Nanobody design against a DUF3558 domain-containing protein

The target is a DUF3558 domain-containing protein from Actinokineospora spheciospongiae.

Target sequence: MASLDPCEMLTDAQKRTLGVTGEPKPNETTSSKYCQWQVDDNPAVPDGYALGVLVFPESGIDQVNAVGEKTPVTVGSRRAIQSVRAGGSVCAISIEVTATSRVDVQASGDDAPELCTAALDAAKVVEPELP

Starting nanobody, numbered sequentially along the chain rather than by an antibody scheme: QVQLQESGGGLVQAGGSLRLSCAASGRDFIIIDMGWFRQAPGKEREFVAAIDFLFDRTNYADSVKGRFTISRDNAKNTVYLQMNSLKPEDTAVYYCAAEFYDPRGTDEAYWGQGTQVTVSS

Computed backbone of the complex, before any changes:
């Protein structure tokens, strides 16, 4: 978990499929490491959005809490939680890695209805790379 | 352990301006986003504006675009809502909301207690 590099979790081919147009922007918080890309080439979200992949080595999906709606979903064979944040301008798919660790795949943009679909599509690309 | 303190509400005539502030305080937290919601008497709480601290994006409800501006102070855990060209339909209790990561591994979501904005015609 702690050794995962979110900026290296997508191949160039996967980035092209998802519509990624920007350079990776690595960052971290006290609880996660993350990477962000601008996505401008996804026709389902024509105004574009920021895609984030966040690694939480010590926070599992049962620790997700958000102001907006949370919905259990499945990504591959894994438990996951879809959560809406920031008044609908952020949608995250939190994918279980272990009971105490997770990876979030987030879409942040202006077009809230399509952001959850975009985040889920990206989560399906990320999930096979998880331990 | 996070506390949200709103300020800046009050009574103003239509066409006037107000600036709301919301300060987050407490220990050992990382803010993900902060924003404003409002609730008029007899209505459901509705989204007004938010700023995403991780991706540096702002979002506004259609009803306030062009009149309201959300901003943050780079040196403080504080957001502001500048409300211009106020209308009687903007009358509501305005709530600050924040989401943050807690270093103990529990994500948290908080609401402030609200501040009244009243716009007289």
């Amino acid at each position: 978990m702690a050794s995962l590099d979110p900026c290296e979790m997508l191949t160039d081919a996967q980035k092209r499929t998802l519509g990624v147009t920007g350079e990776p922007k690595p960052n971290e918080t006290t609880s996660s490491k993350y990477c962000q890309w601008q996505v401008d080439d996804n026709p389902a979200v024509p105004d574009g959005y920021a895609l984030g992949v966040l690694v939480f080595p010590e926070s599992g999906i049962d620790q997700v809490n958000a102001v907006g709606e949370k919905t259990p979903v499945t990504v591959g064979s894994r438990r996951a939680i879809q959560s809406v944040r920031a008044g609908g301008s952020v949608c995250a798919i939190s994918i279980e890695v272990t009971a105490t660790s997770r990876v979030d795949v987030q879409a942040s943009g202006d077009d809230a209805p399509e952001l959850c679909t975009a985040a889920l599509d990206a989560a399906k690309v990320v999930e096979p790379e998880l331990p | 352990q996070v506390q949200l303190q709103e300020s800046g509400g009050g009574l103003v005539q239509a066409g006037g301006s107000l600036r709301l502030s919301c300060a987050a305080s407490g220990r050992d937290f990382i803010i993900i986003d902060m924003g404003w919601f409002r609730q008029a008497p007899g209505k459901e709480r509705e989204f007004v504006a938010a700023i995403d601290f991780l991706f540096d994006r702002t979002n506004y409800a259609d009803s306030v675009k062009g009149r309201f501006t959300i901003s943050r102070d780079n040196a403080k855990n504080t957001v502001y809502l500048q409300m211009n060209s106020l209308k009687p339909e903007d009358t509501a209790v305005y709530y600050c909301a924040a989401e943050f990561y807690d270093p103990r591994g529990t994500d948290e979501a908080y609401w402030g207690q609200g501040t009244q904005v009243t716009v007289s015609s």

All structures and binding outcomes here are computed, and none has been measured.

Trial 1 makes I30E in CDR1 and E108S in CDR3, and the model expects binding to rise sharply. The starting nanobody has no reliable placement on the target, but this variant does. Glu30 lies against target Thr29 and Thr30, hydrogen bonding to the latter's side chain and backbone, which an isoleucine side chain cannot do. Binder Ser108 only grazes target Asn65. The replacements share the credit, and the variant becomes the working design.

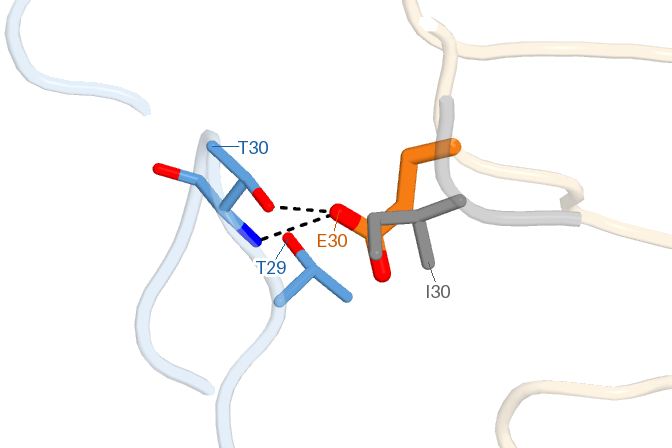
I30E beside target Thr29 and Thr30, with the old side chain gray, the new one orange and target residues blue. Throughout, dashed lines are the polar contacts of just the one model drawn; the discussion ignores those that don't recur across predictions.

Trial 2 pairs E30S with E99M in CDR3, and under these replacements predicted affinity moves far downward. The model can no longer place the binder with confidence. Glu99 had rested against target Ala66, Val67 and Arg85 and hydrogen bonded to the Val67 backbone. Methionine lacks its charge, and serine may be too short to reach target Thr30, so either could be responsible. Neither is kept.

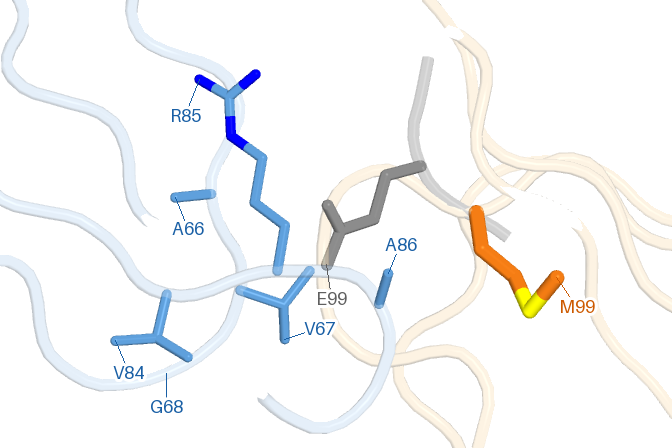
E99M near target Ala66, Val67 and Arg85.

Trial 3 makes E99D, and as a result predicted affinity is gained. Asp99 keeps the glutamate's contacts with target Ala66, Val67 and Arg85, including the hydrogen bond, while binder Pro103 now touches target Thr30. The shorter acid may fit more comfortably, though such similar contacts explain little. Asp99 joins the working design.

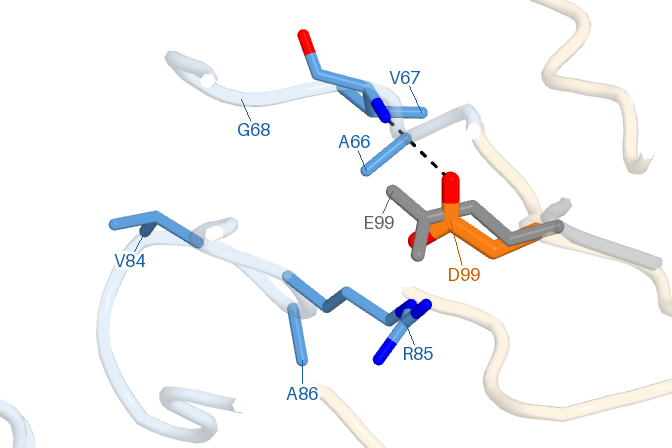
E99D near target Ala66, Val67 and Arg85.

Trial 4 makes D52H in CDR2, and the model expects binding to fall. Asp52 sits against target Val90 and hydrogen bonds to target Ser108, whereas His52 bonds to target Ser89 and the binder adopts a different pose. The bulkier ring perhaps cannot be accommodated in the old arrangement. Asp52 stays.

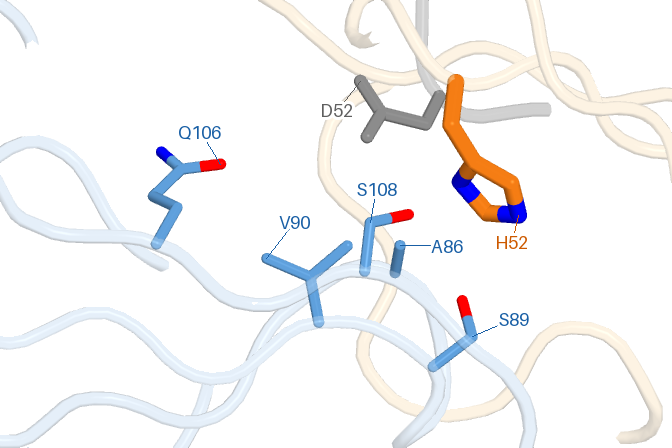
D52H near target Ser89, Val90 and Ser108.

Trial 5 makes E30R, under which modelled affinity moves steeply downward. Glu30 hydrogen bonds to target Thr30 and Ser31, but Arg30 merely touches target Thr29, and contacts shift elsewhere too. Arginine donates hydrogen bonds where glutamate accepts them, which probably suits this loop poorly. The working design keeps Glu30.

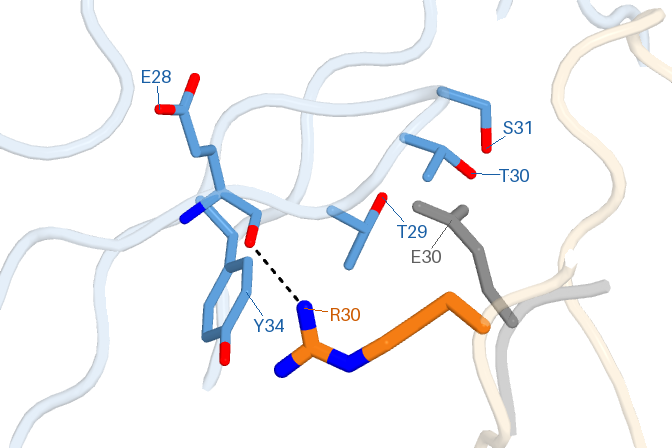
E30R beside target Thr29, Thr30 and Ser31.

Trial 6 combines I32P in CDR1 with Y101R in CDR3, and as a result much predicted affinity is lost. No dependable pose remains. In the working design, Ile32 leans on target Arg85 and Tyr101 on target Phe56. Proline may distort CDR1, while arginine removes an aromatic contact and brings positive charge near target Arg85. The effects cannot be separated, and both replacements are dropped.

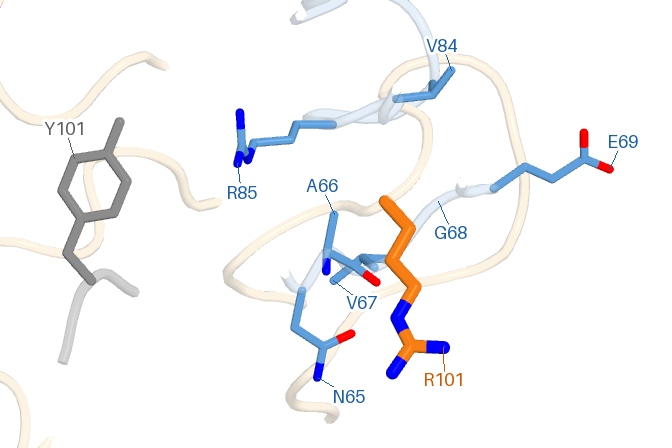
Y101R, laid onto the earlier design's pose, near target Asn65, Val67 and Arg85.

Trial 7 makes T106I and D107Q in CDR3, and the model expects binding to rise. Ile106 touches target Gln63, as the threonine did. Gln107 gives up the aspartate's salt bridge to target Arg102 but keeps its backbone pairing with Gln63, extends that pairing to target Asn65 and contacts target Val64. Its amide also bonds to the Asn65 backbone, and binder Gly105 gains backbone hydrogen bonds to target Ser59 and Arg102. This fuller network plausibly outweighs the salt bridge, although neither replacement is tested alone. Both are carried forward.

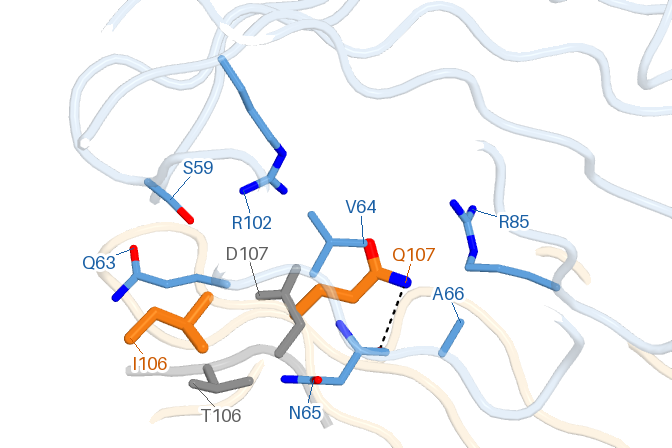
T106I and D107Q near target Gln63, Val64, Asn65 and Arg102.

Trial 8 pairs E30T with G105Y in CDR3, and under them predicted affinity moves downward. Binder Thr30 touches target Thr29 but makes none of the glutamate's hydrogen bonds. Tyr105 reaches target Ser31 and Glu58 and keeps the glycine's backbone bond to target Ser59, but loses the one to target Arg102. The added surface apparently fails to repay the lost polar contacts, and the working design is unchanged.

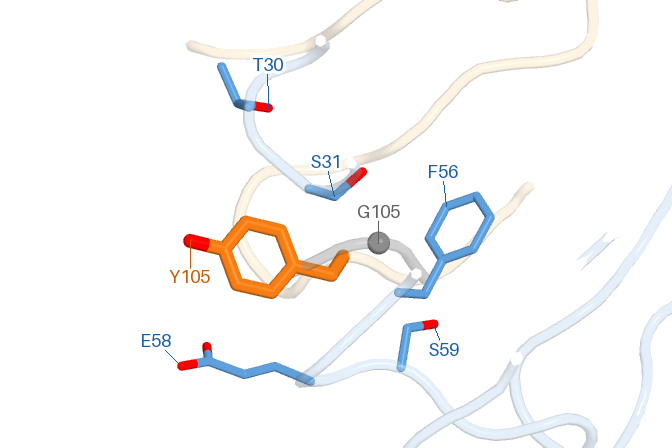
G105Y near target Ser31, Glu58 and Ser59.

Trial 9 makes D99L and I106T, and as a result predicted affinity is neither appreciably gained nor lost. Leu99 rests on target Ala66 and Arg85 without the aspartate's hydrogen bond to target Val67, and Thr106 still touches target Gln63. Elsewhere, binder Arg57 gains a salt bridge to target Asp110. The Val67 bond thus seems dispensable here, though other changes may mask its loss. Neither replacement is adopted.

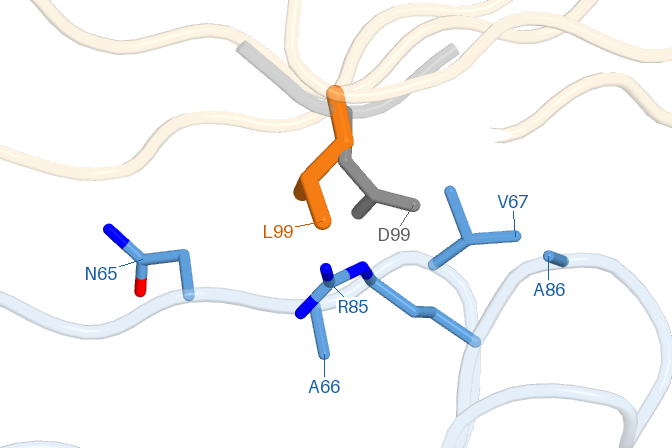
D99L near target Ala66, Val67 and Arg85.

Trial 10 combines F55R in CDR2 with I106T, and the model expects binding to rise. Phe55 spreads over a patch that includes target Tyr34, Gln36, Ala50, Gln106 and Ser108, of which Arg55 touches only Ala50 and Ser108. Binder Thr106 now hydrogen bonds to target Ser59 through both backbone and hydroxyl. Binder Asn59 gains bonds to the backbone of target Ala86 and Gly87, while Asp52 loses its bond to target Ser108. The new polar contacts may account for the gain, but neither replacement is isolated. Both enter the working design.

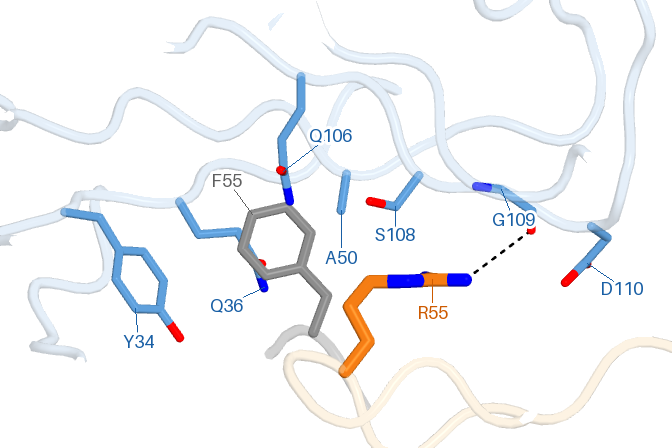
F55R near target Tyr34, Gln36, Ala50 and Ser108.

Trial 11 makes E30R and Q107E, under which computed affinity moves far downward. The binder has no trustworthy placement. Arginine at 30 was already costly alone, so it could explain the result. Glutamate at 107 also cannot donate a side-chain hydrogen bond to the target Asn65 backbone as glutamine can, but its own effect is unknown. Both are set aside.

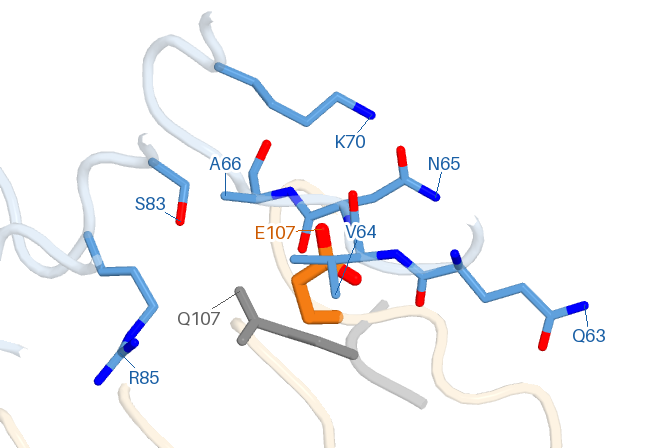
Q107E, laid onto the earlier design's pose, near target Gln63, Val64 and Asn65.

Trial 12 makes D99P, and as a result a great deal of predicted affinity is lost. The model finds no convincing pose to replace the one in which Asp99 meets target Ala66, Val67 and Arg85. Since leucine was tolerated here, losing the acid is unlikely to be the whole cause. Proline's constrained backbone more probably disturbs the base of CDR3. Asp99 stays.

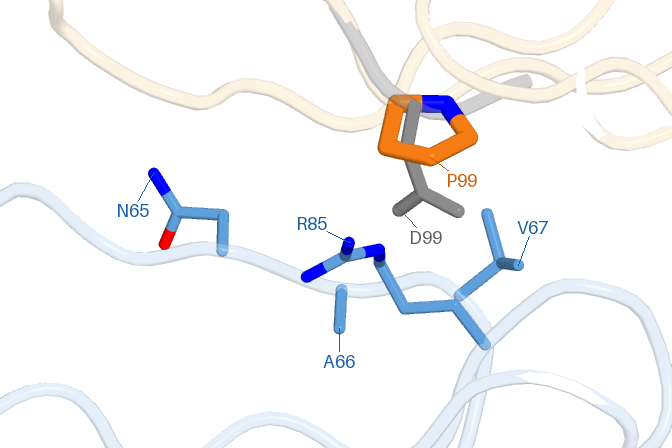
D99P near target Ala66, Val67 and Arg85.

Trial 13 pairs R55T with Q107F, and the model expects binding to fall sharply. Thr55 touches target Ser108 but no longer target Ala50. Phe107 preserves the backbone pairing with target Gln63 and Asn65 and spreads onto target Ala66 and Arg85, but loses the amide's hydrogen bond. Binder Gly105 also lets go of target Arg102. The ring may unsettle CDR3, though the shorter residue at 55 could contribute. Neither is kept.

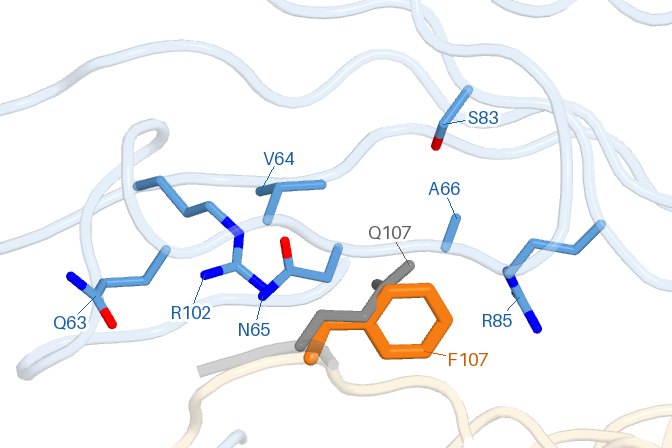
Q107F near target Gln63, Asn65, Ala66 and Arg85.

Trial 14 makes S108W and A109L in CDR3, and under them predicted affinity moves steeply downward. The binder again cannot be placed reliably. In the working design, Ser108 just brushes target Asn65 and Ala109 fits against target Ala66 and Val67. Either larger side chain may crowd this stretch of the target, and both small residues are retained.

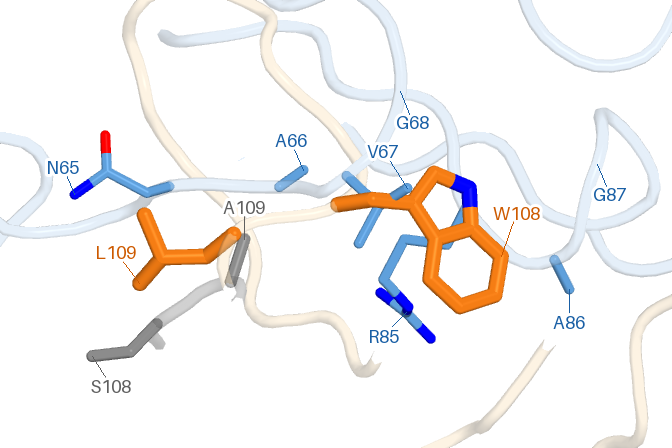
S108W and A109L, laid onto the earlier design's pose, near target Asn65, Ala66 and Val67.

Trial 15 makes E30R on the current working design, and as a result much modelled affinity is lost. Arg30 again touches target Thr29 without the glutamate's hydrogen bonds to target Thr30. The salt bridge from binder Asp33 to target Arg85 also disappears, suggesting that the effect spreads through CDR1. Glu30 stays.

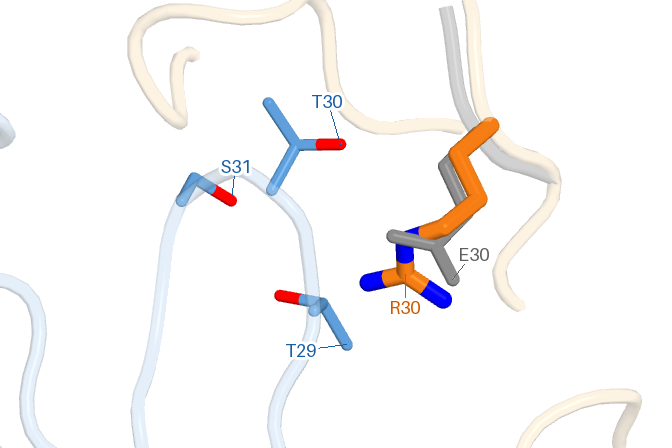
E30R beside target Thr29, Thr30 and Ser31.

Trial 16 combines D33W in CDR1 with T106Y, and the model expects binding to hold about level. Trp33 keeps the aspartate's contacts with target Arg85 and Ala86 and adds target Val67, but forfeits the salt bridge. Tyr106 lies against target Ser59 and Gln63 without the threonine's hydrogen bonds, while binder Gln107 gains one to target Arg85. Added packing may offset the lost polar contacts. The working design is unchanged.

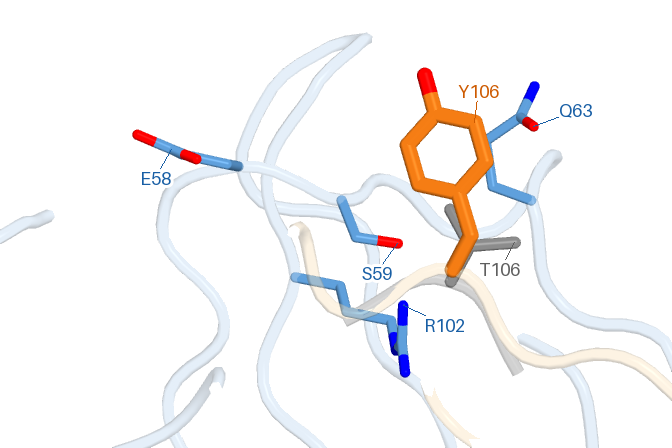
T106Y near target Ser59 and Gln63.

The best design overall comes from trial 10 and carries I30E, F55R, E99D, D107Q and E108S, with position 106 back to threonine. It has a confidently modelled interface and is predicted to bind far better than the start.

Final sequence: QVQLQESGGGLVQAGGSLRLSCAASGRDFEIIDMGWFRQAPGKEREFVAAIDFLRDRTNYADSVKGRFTISRDNAKNTVYLQMNSLKPEDTAVYYCAADFYDPRGTQSAYWGQGTQVTVSS

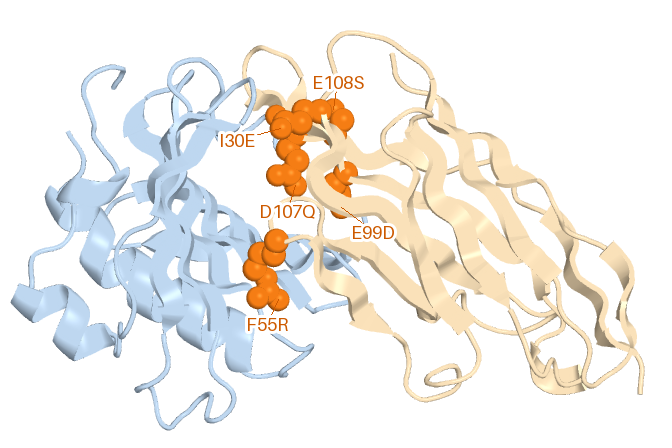
The final complex, with the target pale blue, the binder pale orange and side chains that differ from the start as orange spheres.

Against this target, the predictions favor a CDR3 that runs along target Gln63 to Val67. Binder Gln107 pairs with that backbone and adds an amide hydrogen bond, while Gly105 and Thr106 bond to target Ser59. Position 99 prefers aspartate to glutamate and can apparently accept leucine, and small residues at 108 and 109 seem to fit best. Binder Phe37, Ala97 and Trp111 gather around target Val67, and Tyr101 covers target Phe56.

In CDR1, the predictions favor glutamate at 30 for hydrogen bonding to target Thr30. Binder Asp33 pairs with target Arg85, though tryptophan is tolerated there alongside Tyr106. In CDR2, they favor Asp52 against target Val90, Asn59 at the backbone of target Ala86 and Gly87, and Arg55 when accompanied by Thr106.

The clearest things to avoid are arginine at binder position 30, histidine at 52 and proline at 99. Proline at 32, arginine at 101 and bulky residues at 105 and 107 to 109 are also suspect, although each was tried only alongside another replacement.